Mutating a minibinder against glutathione transferase

Target sequence, glutathione transferase (possibly a single domain): MITLHHLNASRSLRILWLLEEMGVPYELVRYQRDPVTRLAPDTLKHIHPLGKSPVIEFDGQVMVESGAIVEYLIRRFSSDLEPAFSSPEYIQYLQWIHFAESSAMVPILLKVFTQFEANAGTRLAFLEGYTQAEFDKVLGFLDSVLAGKRFIVGDKLSGADFMLAFVAITVVEQLGAGPQYPHLTAYLQRLTTLDSWNRALKLEQAVPGEGQAV

Starting minibinder sequence: MNIAWLAYQFLSPEQAEAFIERHVKAALEGNPRAEEALLQLAEEGYESPIRILHDLLFNPELSSRLTPEQRERARRLYERAVENYRRALRRR

Backbone model:
């Protein structure tokens, strides 16, 4: 029995989308941030000490880290979302899962935080310059790889796409950088046409579920 | 840039509170980007901008530290933030 502890407006949307694409049975426990403080509820800390999302429960075990969750669930339940382990595509698949959380997230976080400081009147000129250079390099590389592709690995949806979707949403929609990255923008548009993606969005927008009162 | 979405993704609650306080200070000094960010947070249902502005306006110790111009900016911003927050609550 898979239980997804889902915090709305969080990185756990990737896992909700994965579960919808896989079509395996799961329980969705919805959490809302405190309406005053916007803190994650203390009940998440009872599931895992970091109190962060995503977190799943499976066969009495708690698992965190989006990349680990994606890789494990696909290996366990949906081998058609990963290339064969012995194939050359598997190396690319593994690389992109890790790229999404390491190489891509660092310049993204730096861009977000330097912008927050700038909005509050603080200019961190060296860090802003460093961040822009890394952002351009890393996201430019990702954008160039996506030219002429439907999905990041081969011609099929895979776990790597579930991990990169958050990168695409953040860069294209939330940071407003879509015009600079046309292939990443087109890629996000293709992902949002998937039935499983749209089912996940509807589930996120539904009335809060059994796990947490709003 | 969607400030509310990004804050939810990347800031701890204590960090978010600190940034909201810094944005209020900047908005009272006339920074329009700080003002827009606070109104966007209220529109997304984030109550902290309203609570902080209320304290500034209605706690005598804090309100006495504001210039007349800052007090008027705080009042207008508070009223707009409350309206945005009420719209957010009605949408749910």
């Amino acid at each position: 029995m898979i239980t997804l502890h889902h915090l709305n407006a969080s990185r756990s949307l990737r896992i909700l989308w994965l579960l919808e694409e896989m079509g395996v049975p799961y329980e969705l426990v919805r959490y809302q941030r405190d309406p005053v403080t916007r803190l994650a509820p203390d009940t998440l800390k009872h599931i895992h000490p970091l109190g962060k999302s995503p977190v799943i429960e499976f066969d009495g075990q708690v698992m965190v880290e989006s990349g680990a969750i994606v890789e494990y669930l696909i290996r366990r339940f949906s081998s058609d979302l990963e290339p064969a382990f012995s194939s050359p595509e598997y190396i690319q698949y593994l690389q992109w899962i890790h790229f999404a959380e390491s190489s891509a997230m660092v310049p993204i976080l730096l861009k977000v935080f330097t912008q927050f400081e700038a909005n509050a009147g603080t200019r961190l000129a060296f860090l802003e310059g460093y961040t822009q250079a890394e952002f351009d390099k890393v996201l430019g590389f990702l954008d160039s790889v996506l030219a002429g592709k439907r999905f990041i690995v081969g011609d099929k949806l895979s776990g790597a796409d579930f991990m990169l979707a958050f990168v695409a949403i953040t860069v294209v929609e939330q940071l407003g950088a879509g015009p600079q990255y046309p292939h990443l923008t087109a890629y996000l548009q293709r992902l949002t046409t998937l039935d499983s993606w749209n089912r996940a969005l509807k589930l996120e927008q539904a009335v809060p579920g059994e796990g947490q009162a709003v | 840039m969607n400030i509310a979405w990004l804050a939810y993704q990347f800031l701890s609650p204590e960090q978010a509170e600190a940034f909201i306080e810094r944005h209020v200070k900047a908005a009272l000094e006339g920074n329009p980007r700080a003002e827009e960010a606070l109104l966007q947070l209220a529109e997304e249902g984030y109550e902290s901008p309203i609570r902080i502005l209320h304290d500034l306006l209605f706690n005598p110790e804090l309100s006495s530290r504001l210039t007349p111009e800052q007090r008027e900016r705080a009042r207008r911003l508070y009223e707009r933030a409350v309206e945005n927050y009420r719209r957010a609550l009605r949408r749910r």

All structures and effects on binding reported here came from computation, not experiment.

The first candidate changed binder Ala7 to Met, in the first helix, and predicted binding was stronger. Both side chains lay against target Phe116. The longer, flexible methionine probably covered more of the aromatic ring than a methyl group could. This candidate became the template.

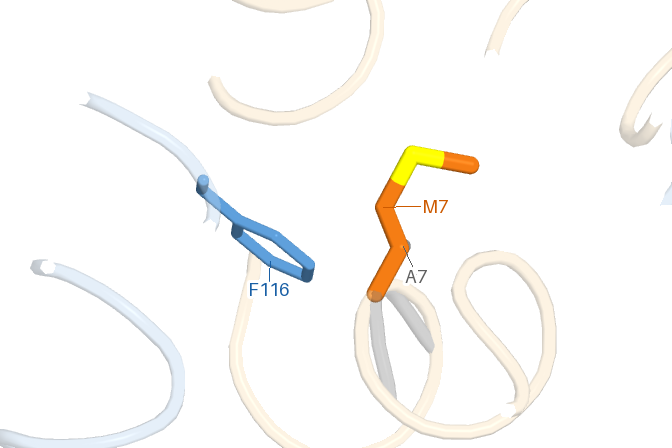
Ala7 to Met beside target Phe116, with the old side chain in gray, the new one in orange and target residues in blue. The close-ups each come from a single predicted structure, whose polar contacts are dashed; the text follows the consensus of the predictions, so the two can differ.

Mutating the binder's Gln9 to Asn, in the same helix, left predicted binding about the same. The shorter amide kept glutamine's hydrogen bond to the backbone of target Ala9 and its contact with Phe166, so either length apparently served. Binder Phe10 also reached target Arg11, with no evident benefit. The template kept Gln9.

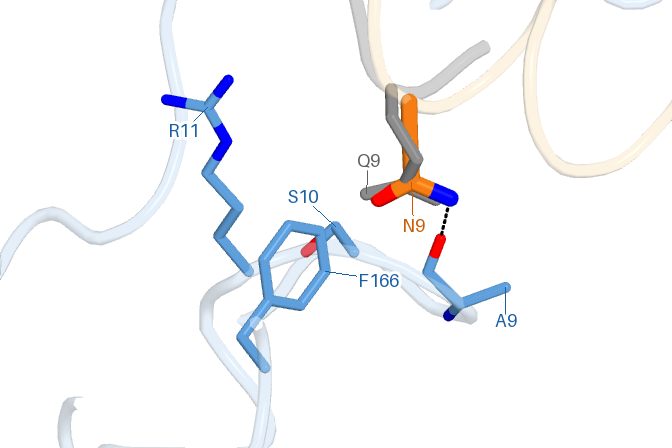
Gln9 to Asn with target Ala9, Ser10, Arg11 and Phe166.

Binder Leu6 to Ile, also in the first helix, made little difference to predicted binding. Leucine touched target Val112, Phe116, Gln174 and Leu175, whereas isoleucine retained only Val112 and Phe116. A new hydrogen bond from binder Arg33 to target Asn119 may have offset the loss. Leu6 stayed.

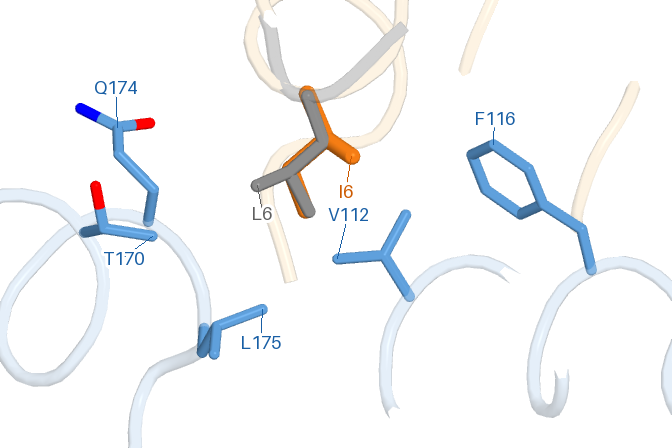
Leu6 to Ile among target Val112, Phe116, Gln174 and Leu175.

At the binder's C-terminus, Arg92 to Ser left predicted binding essentially unchanged. Arginine had only grazed target Pro35, and serine made no lasting contact, so there seemed to be little to lose. The mutation was not kept.

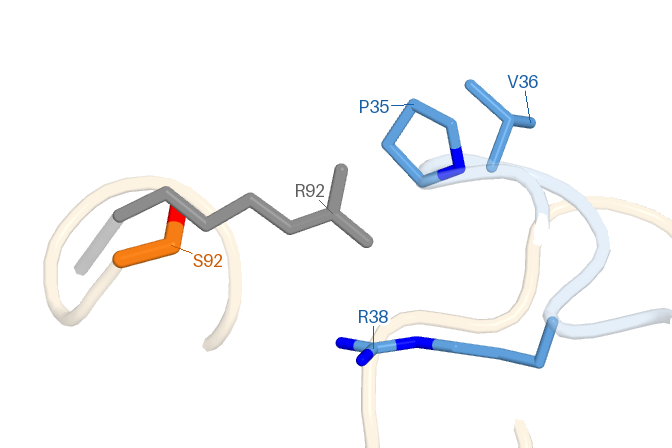
Arg92 to Ser near target Pro35, Val36 and Arg38.

With Arg92 to Tyr, predicted binding again held level, and the template stood. The ring found no stable partner in place of the faint contact with target Pro35. Charged, small and aromatic residues all fared alike, suggesting that this end of the binder contributed little.

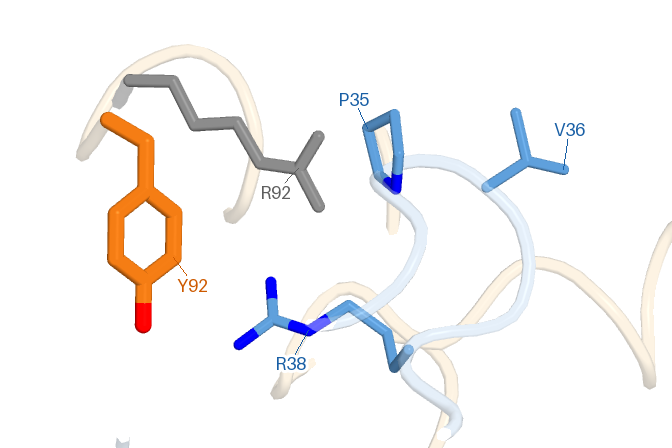
Arg92 to Tyr near target Pro35, Val36 and Arg38.

The next candidate carried Gln9 to Phe, and its predicted binding was weaker. The ring rested against target Ser10, Arg11 and Phe166, and binder Phe10 gained contact with target Thr170, but the hydrogen bond to the target's Ala9 backbone disappeared. Added nonpolar surface apparently could not replace that bond, which both amides had made. Gln9 was retained.

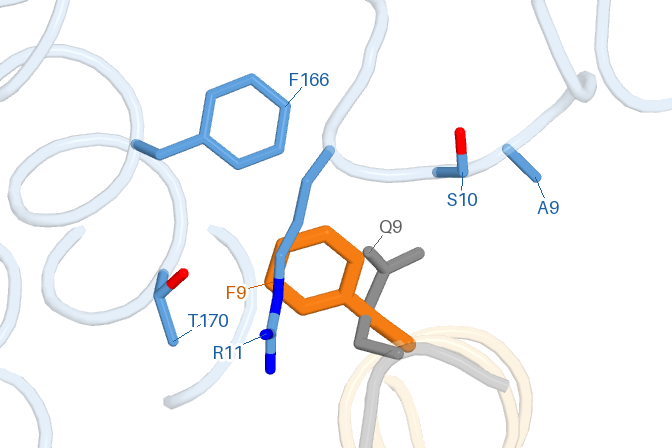
Gln9 to Phe with target Ala9, Ser10, Arg11 and Phe166.

Predicted binding grew stronger with binder Tyr8 to Asp, in the first helix. Tyrosine had leaned against target Arg33 and Arg38. Aspartate stayed against that Arg33, hydrogen-bonded to it through the backbone, and formed a salt bridge with Arg38. A negative charge plausibly suited this basic patch better than a neutral ring. In the third helix, the binder's own Arg33 and Ala37 also gained contacts around target Ala118 and Asn119. The template now carried Met7 and Asp8.

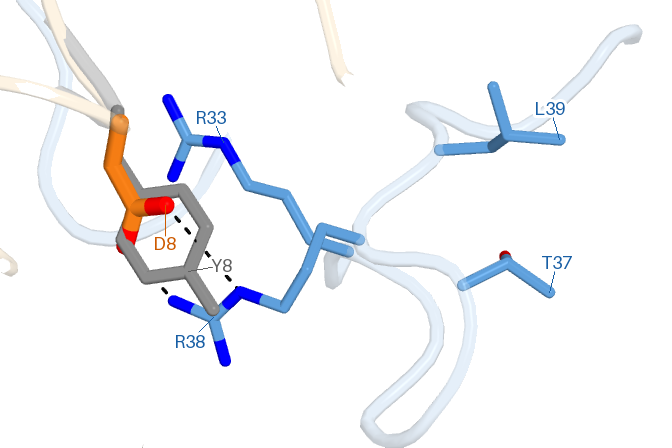
Tyr8 to Asp beside target Arg33 and Arg38.

Changing the new Asp8 to Leu made predicted binding weaker. Leucine still touched target Arg33 but lost the backbone hydrogen bond and the salt bridge to Arg38. Binder Phe19 and Ala37 also parted from target Glu117 and Asn119, respectively. Like tyrosine, leucine offered the arginines no countercharge, which supported the electrostatic explanation. Asp8 remained.

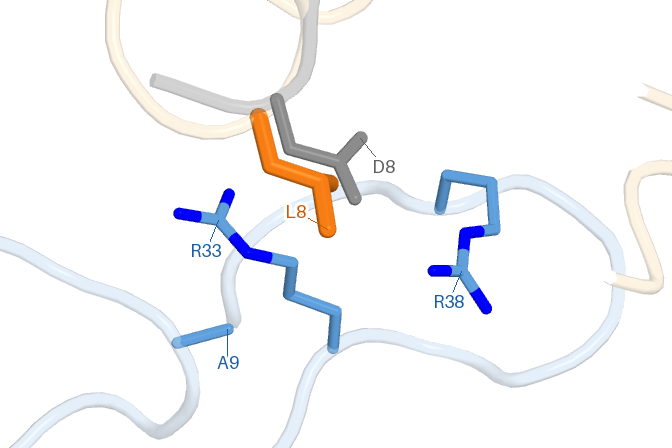
Asp8 to Leu beside target Arg33 and Arg38.

Binder Gln9 to Glu weakened predicted binding. Glutamate kept the contact with target Phe166 and gained a salt bridge and a backbone hydrogen bond with Arg11, but gave up the bond to Ala9. Binder Arg33 and Ala37 also lost their contacts with target Ala118 and Asn119, respectively. Both substitutions that broke the Ala9 bond had fared worse, suggesting a need for an amide donor, which a carboxylate lacks. The template was unchanged.

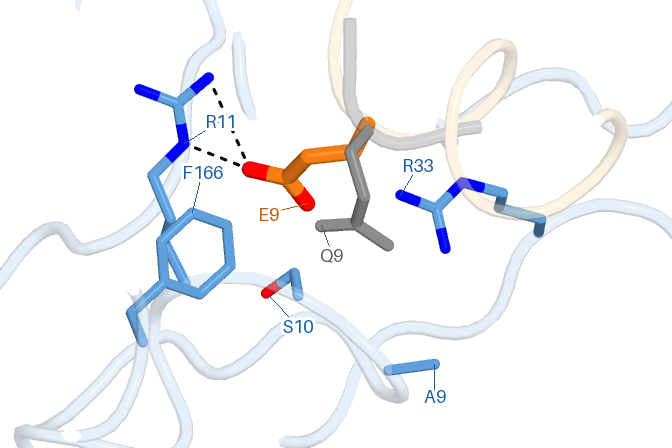
Gln9 to Glu with target Ala9, Arg11 and Phe166.

At the start of the binder's second helix, Pro13 to Tyr had no clear effect on predicted binding. Tyrosine preserved proline's contact with target Leu39 and extended to Thr37. Meanwhile, binder Met1, Arg33 and Ala37 lost contacts along the target helix bearing Phe116, perhaps cancelling any local gain. Pro13 was left in place.

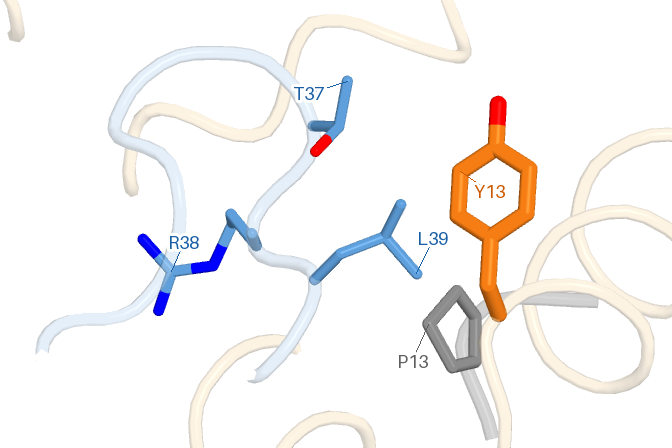
Pro13 to Tyr near target Thr37, Arg38 and Leu39.

Weaker predicted binding followed Asn2 to Ser, in the binder's N-terminal loop. Serine still touched target Gln174 and kept the hydrogen bond between their backbones, but lost the one made by asparagine's side chain. The hydroxyl was probably too short to reach. The template kept Asn2.

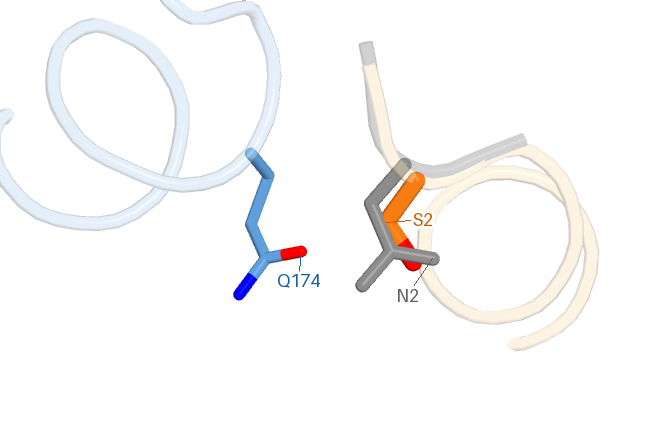
Asn2 to Ser beside target Gln174.

In the second helix, binder Ala26 to Ile gave weaker predicted binding and was dropped. Either residue touched target Ala120, but with isoleucine, binder Met1 lost target Phe116 and binder Phe19 lost target Glu117. The branched side chain may have been too bulky for this close approach, nudging the helices apart.

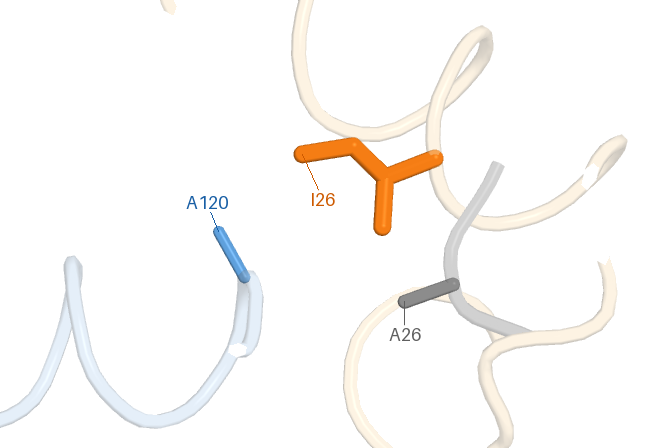
Ala26 to Ile beside target Ala120.

When Trp5 was mutated to Leu in the binder's first helix, predicted binding was far weaker. Tryptophan had spanned target Phe166, Ile169, Thr170 and Gln174; leucine reached only Gln174. Binder Asn2 lost its side-chain hold on Gln174 as well, and binder Arg33 left target Ala118. A new hydrogen bond from binder Asn31 to the target's Asn119 backbone did not compensate. The broad indole seemed both to cover this largely nonpolar surface and to position the N-terminus, and it stayed in the template.

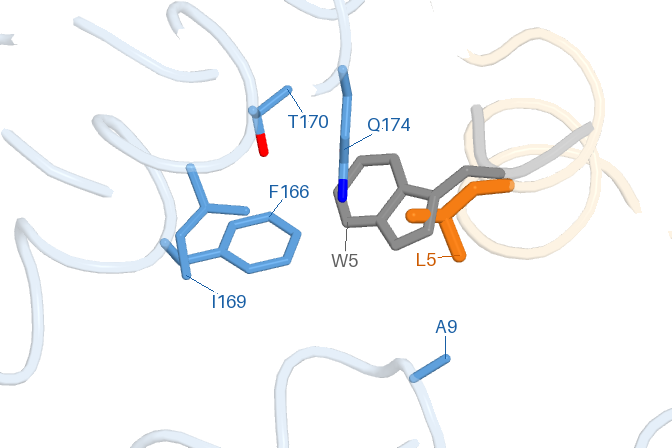
Trp5 to Leu with target Phe166, Ile169, Thr170 and Gln174.

Binder Leu11 to Ile, in the loop after the first helix, weakened predicted binding and was discarded. Both isomers touched target Phe113 and Phe116, so the local contacts did not explain the result. Branching nearer the backbone may have shifted the loop, since binder Arg33 and Ala37 lost their contacts with target Ala118 and Asn119, respectively.

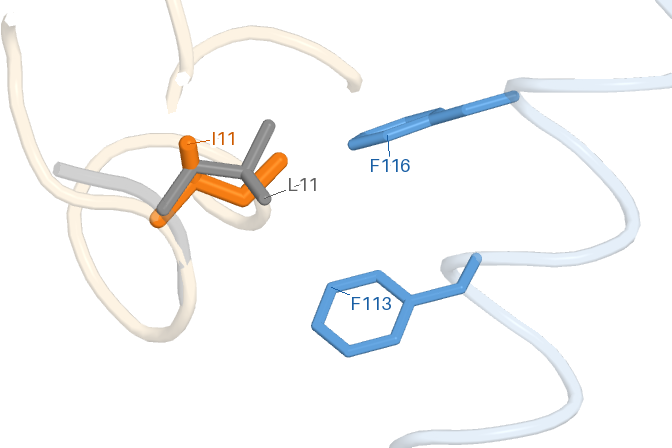
Leu11 to Ile beside target Phe113 and Phe116.

With binder His23 to Tyr, in the second helix, predicted binding was far stronger. Histidine had rested against target Asn119 and Ala120. Tyrosine kept those contacts, extended to Phe116 and hydrogen-bonded to its backbone. The longer side chain probably supplied both extra packing and a hydroxyl within reach of the main chain. This candidate became the template.

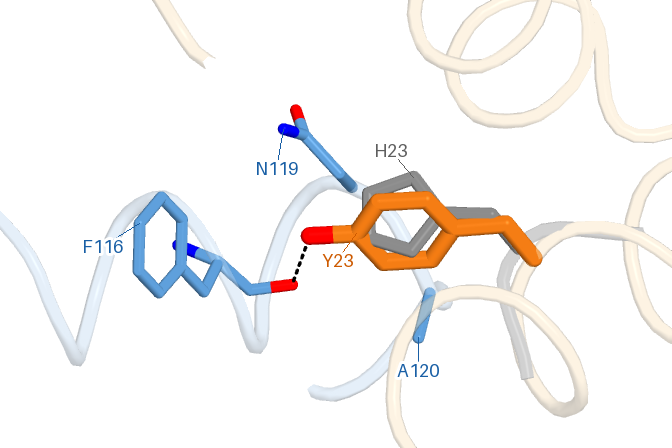
His23 to Tyr with target Phe116, Asn119 and Ala120.

The best design overall combined Ala7 to Met, Tyr8 to Asp and His23 to Tyr. Its predicted binding was far stronger than the starting design's, and its interface was modelled with confidence.

Final minibinder sequence: MNIAWLMDQFLSPEQAEAFIERYVKAALEGNPRAEEALLQLAEEGYESPIRILHDLLFNPELSSRLTPEQRERARRLYERAVENYRRALRRR

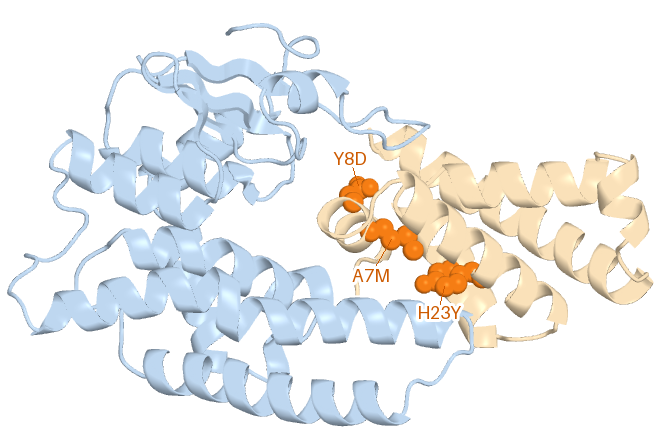
The whole final complex, with the target in pale blue, the binder in pale orange and side chains that differ from the start as orange spheres.

For this target, the predictions favored broad nonpolar coverage of two helices. Binder Trp5 lay over target Phe166, Thr170 and Gln174, while binder Leu6, Met7, Leu11 and Phe19 gathered around target Phe116. Binder Phe10 lay among target Met105, Leu109, Val112, Phe113 and Phe166, although it was never varied, and neither was Phe19.

Around that core, the predictions favored well-matched polar groups on the binder: Asn2 for target Gln174, Asp8 for target Arg38, an amide at position 9 for the target's Ala9 backbone, and Tyr23 for its Phe116 backbone. They disfavored shrinking Trp5 or Asn2, removing the charge at position 8, placing isoleucine at 11 or 26, and trading the hydrogen bond at position 9 for a ring or a salt bridge. Binder positions 6, 13 and 92 tolerated the substitutions tried but gained nothing from them.